The target is a PqqD family protein from the Bacteroidota/Chlorobiota group, possibly a single domain of it. Its binding site combined an exposed strand with neighbouring helices and loops, and the starting design was a 78-residue minibinder. All structures and outcomes here were computed, and none was tested in the lab.

Target sequence: MEMFKKKNIYEGLNLLDLKPVRTFEFVIQDDYKVTLLIPKFRDKILGKYLQPIIKKKFFKVKLDTLGSFVWLNCDGQTTVRELAEKLKKQFGDAAEPADERVARFIQQLYRGDCITFNI

Starting binder: DGELEVGFNFGQSSYTTALNIFEVLAKLIKRKGIKDPRRRRMAYRMAALYAAKYLGDSPEHRRHARRLLREARRLARQ

The binder was first modified through F8→M/K32→H, and its predicted affinity rose. Binder M8 kept the backbone pairing with target K62 and the packing on V61, L63 and F105, while H32 reached target P52 as well as I53. Flexible methionine may have suited this hydrophobic patch, but neither mutation was tested alone. Both were carried forward.

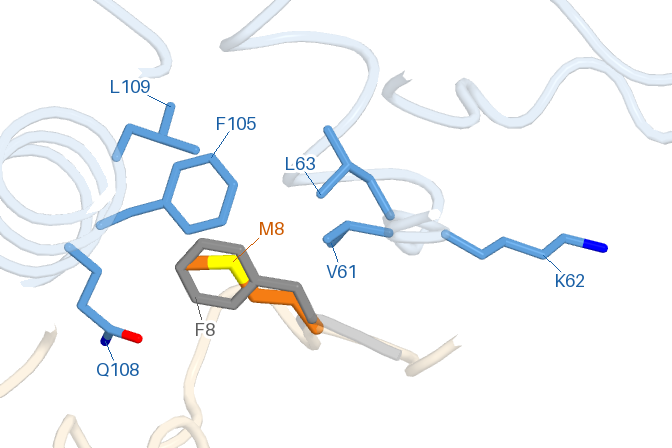
F8→M beside target V61, L63 and F105, with the old side chain gray, the new one orange and target residues blue. Only one of the repeated predictions is pictured each time, with dashes for its possible hydrogen bonds; the discussion ignores those that don't recur across predictions.

Variant F10→W/I29→M was likely a far looser binder than the running best. No reliable complex emerged. Binder F10 had sat among target L66, G67, L87, R101, V102 and F105, and I29 against I53. Tryptophan may have been too large for the F10 pocket.

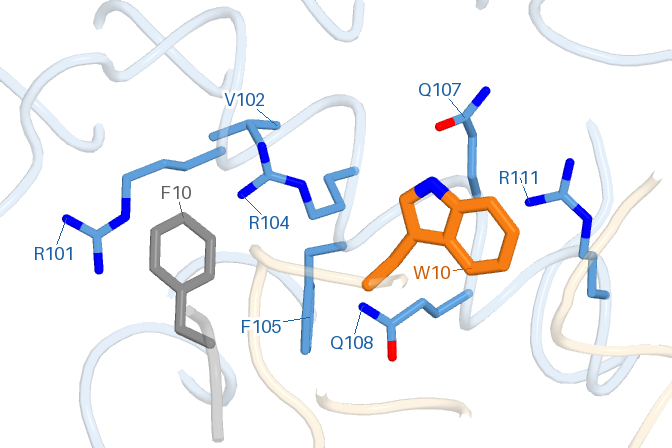
F10→W overlaid on the earlier pose, near target R101, V102 and F105.

After E5→R/I34→N, the binder likely bound much more loosely. Its position on the target became uncertain. Binder E5 had rested on target K60, so arginine plausibly brought like charges together, whereas I34 had only grazed target I53.

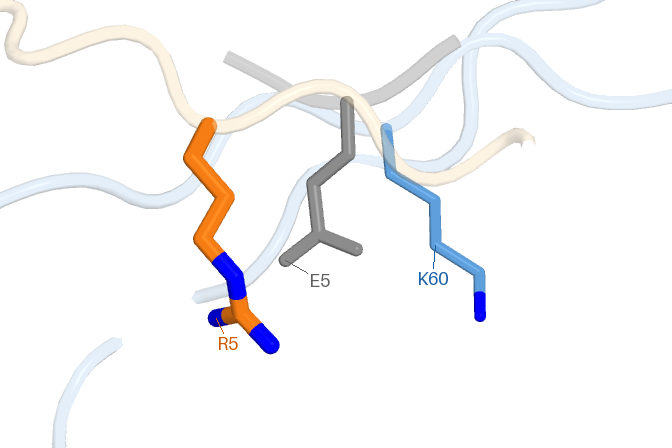
E5→R overlaid on the earlier pose, beside target K60.

The G2→P/L4→F substitutions enhanced predicted affinity. Proline gave up a backbone hydrogen bond to target K55. Binder position 4 kept its backbone bond to target K60 and shifted its packing from F59 to I54. The larger ring may have covered this hydrophobic surface better, or proline may have stiffened the terminus. This became the running best.

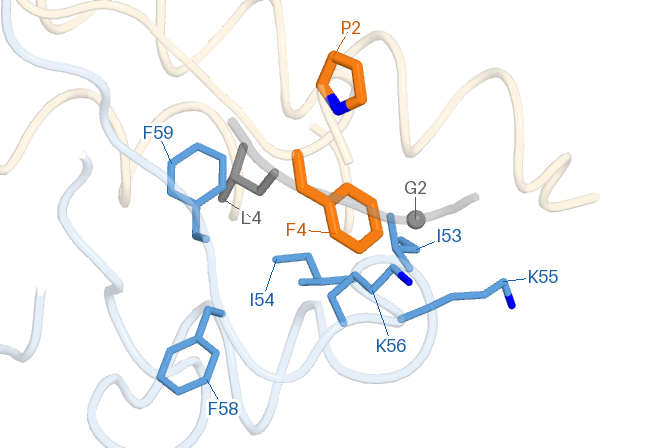
G2→P/L4→F near target I54, K55 and F59.

With H32→N/L55→I/D57→N, the modelled complex weakened greatly. Binder N32 retained target I53 but lost P52, I55 stayed at the fringe of target R111, and N57 met target K5. Binder S14 also lost its hydrogen bond to target R111. These modest shifts did not explain so large a drop.

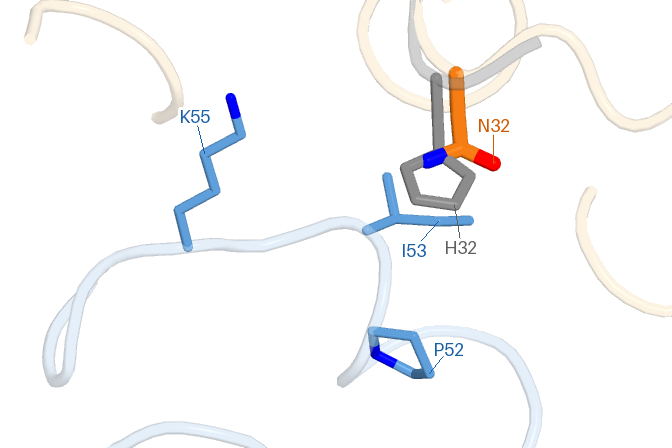
H32→N beside target P52 and I53.

The predicted effect of F10→I/I21→T on binding was negative. Binder I10 kept the backbone bond to target D64 but no longer reached L87 or V102, suggesting an underfilled pocket. Binder T21 still touched target F59, though with a smaller, more polar side chain.

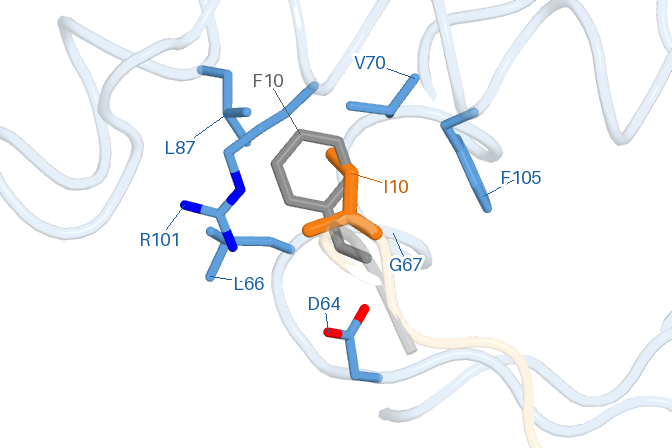
F10→I among target L66, L87 and F105.

When the binder was modified through F4→V/M46→I/A47→M, its computed affinity fell sharply. The prediction settled on no dependable arrangement. Binder F4 had covered target I54, M46 had lain on Y49 and L50, and A47 had skimmed L50. Short, branched replacements at 4 and 46 may have lacked the reach.

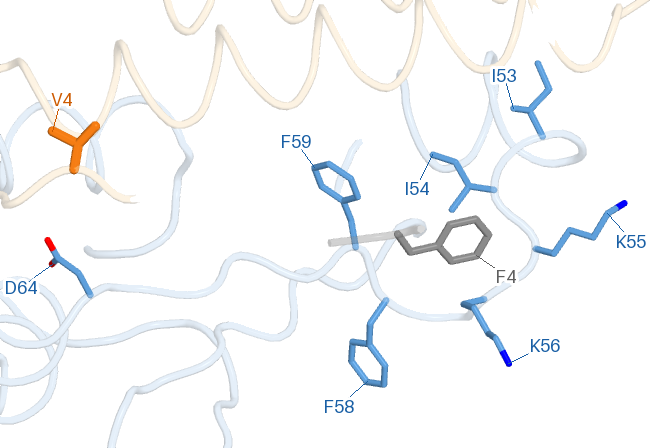
F4→V overlaid on the earlier pose, near target I54, F58 and F59.

For L28→K/A52→T, the expected outcome was much looser binding than the running best. Binder position 28 still only brushed target I53, and position 52 traded a glancing contact with target M1 for one with K5. Elsewhere, binder L25 lost target L50 and Y50 lost target D43. The mutations may have disturbed the binder's own helix packing.

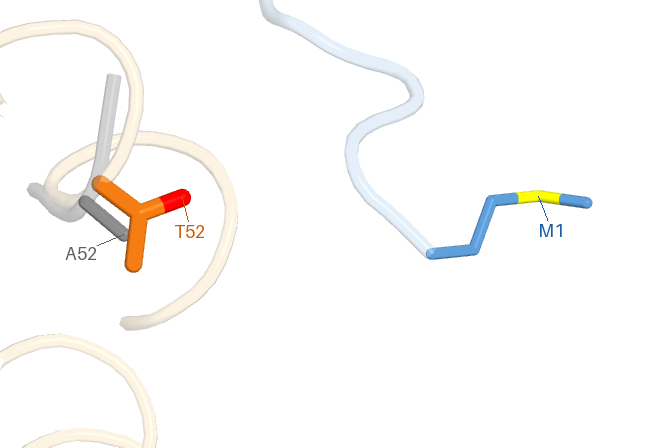
A52→T near target M1.

After F4→L/A52→I, the binder likely bound far less tightly. Binder L4 touched target I54 and F59, and I52 made a backbone hydrogen bond to target K5, yet binder L25 and Y50 lost the same partners as in the previous variant. Since leucine had served at position 4 originally, crowding by a branched residue at 52 was a plausible contributor.

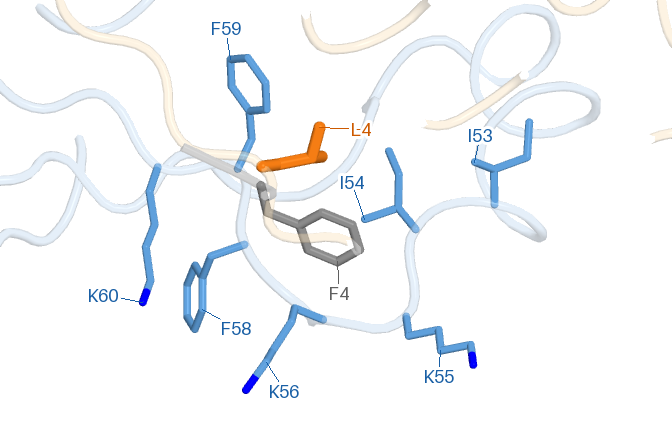
F4→L beside target I54, F59 and K60.

The K53→Y/Y54→H substitutions greatly reduced predicted affinity. Binder K53 had formed salt bridges with target D43 and D113, which neutral tyrosine could not replace, and Y53 turned instead to target R111. Binder H54 lost the packing on target G112, and the binder shifted position. Losing both charge pairing and ring contact probably loosened this end of the helix.

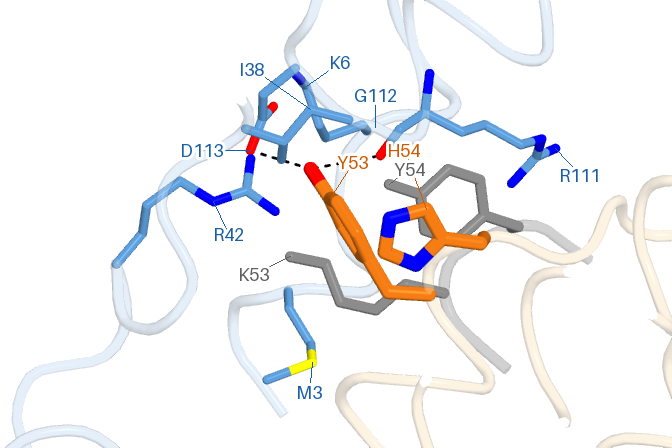
K53→Y/Y54→H near target R111, G112 and D113.

With E5→D/M8→L/I29→W, the complex was predicted to weaken severely. It had no trustworthy binding geometry. Binder E5 had contacted target K60, I29 had contacted I53, and M8 had spanned V61, L63, F105, Q108 and L109. Shortening, branching and added bulk arrived together, so the cause remained unclear.

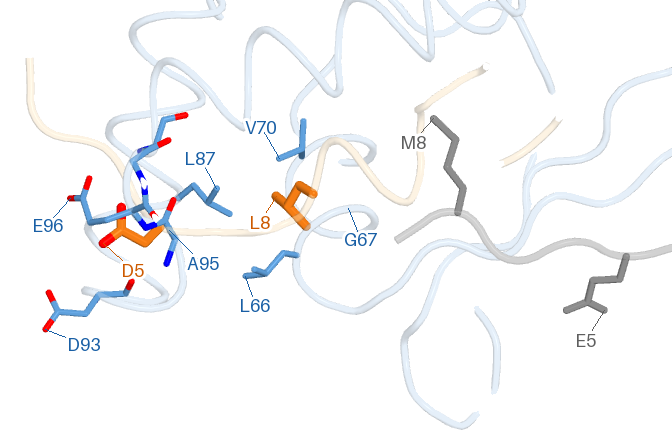
E5→D/M8→L overlaid on the earlier pose, with target L66, V70 and L87.

The computed effect of G11→D/S13→D/Y54→W on binding was positive. Binder D11 replaced a backbone hydrogen bond to target R104 with a salt bridge to R101, while D13 stayed peripheral to target Q108. Binder W54 extended from target G112 onto I38 and C114. Charge complementarity and the broader ring could both have helped, and all three mutations were carried forward.

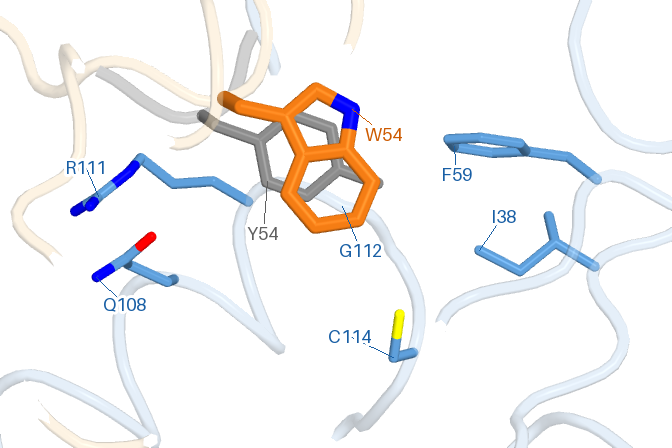
Y54→W beside target I38, G112 and C114.

The binder was modified through D13→E/L28→H/L55→S, and its predicted affinity dropped steeply. It could not be placed with confidence. Binder D13 and L28 had made only marginal target contacts, and L55 had bonded to target R111 through its backbone. Replacing leucines with polar residues may have undermined the binder's fold.

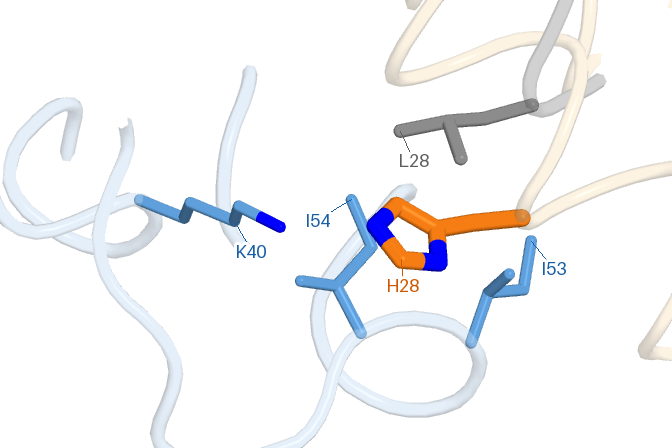
L28→H near target K40, I53 and I54.

Variant A47→L/L49→V/L55→V came out likely looser than the running best. Binder L47 gained packing on target L50, but position 49 moved from target F4 to L46, and V55 lost the backbone bond to target R111. The binder's own F4 also left target F58 and F59, so the added contact apparently did not offset the losses.

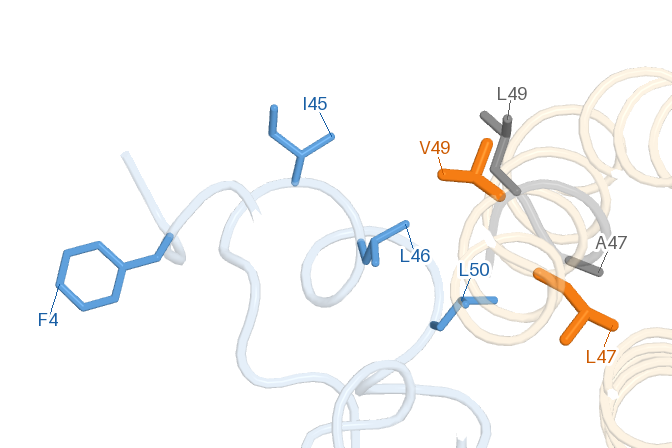
A47→L/L49→V near target F4, L46 and L50.

After F10→I/D57→Y, binding was likely much looser. Binder I10 lost target G67, V70, L87 and V102, although Y57 gained packing on target K5 and a hydrogen bond to the K6 backbone. Together with the earlier isoleucine and tryptophan variants, this suggested a pocket sized for phenylalanine, though position 10 was never changed alone.

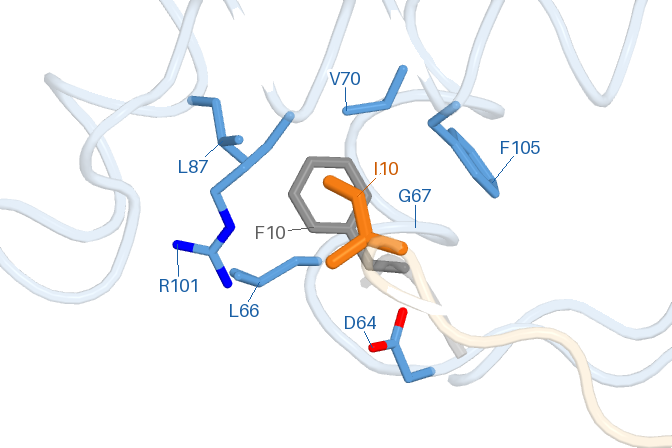
F10→I among target G67, V70 and L87.

The M46→A/W54→F substitutions lowered predicted affinity. Binder A46 touched target L46 and L50 but lost Y49, and F54 kept target G112 while giving up I38 and C114. Both smaller side chains probably left hydrophobic surface uncovered.

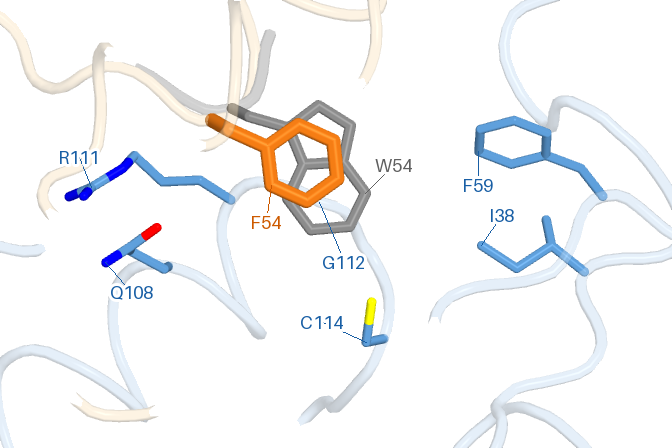
W54→F beside target I38, G112 and C114.

The best design overall carried G2→P/L4→F/F8→M/G11→D/S13→D/K32→H/Y54→W. It was predicted to bind far better than the start, with a confidently modelled interface.

Final binder: DPEFEVGMNFDQDSYTTALNIFEVLAKLIKRHGIKDPRRRRMAYRMAALYAAKWLGDSPEHRRHARRLLREARRLARQ

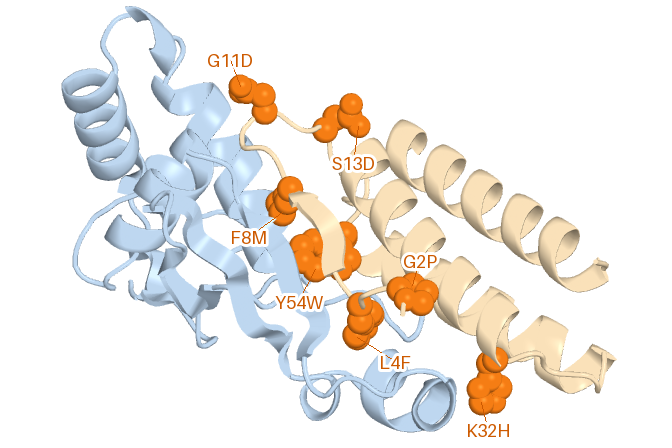
The whole final complex, with the target pale blue, the binder pale orange and side chains that differ from the start as orange spheres.

The predictions favored a binder strand paired with the backbone of target K60 and K62, flanked by well-fitted hydrophobic side chains. On the binder, these were phenylalanine at 4 over target I54, F58 and F59, methionine at 8 against V61, F105 and L109, and phenylalanine at 10 in the pocket lined by L66, V70, L87 and V102. From the binder's helices, they favored L25, I29 and M46 against the target's L46 to I53 stretch, and tryptophan at 54 across target I38, G112 and C114. Favored charges were complementary, with binder E5 by target K60, D11 by R101, and K53 between D43 and D113.

The predictions disfavored variants that resized binder F10, shrank F4, M46 or W54, reversed the charge at 5 or removed it at 53. Replacing binder L28, A52 or L55 also fared poorly, despite their limited target contact. Because every variant combined mutations, these preferences remained inferences about individual positions.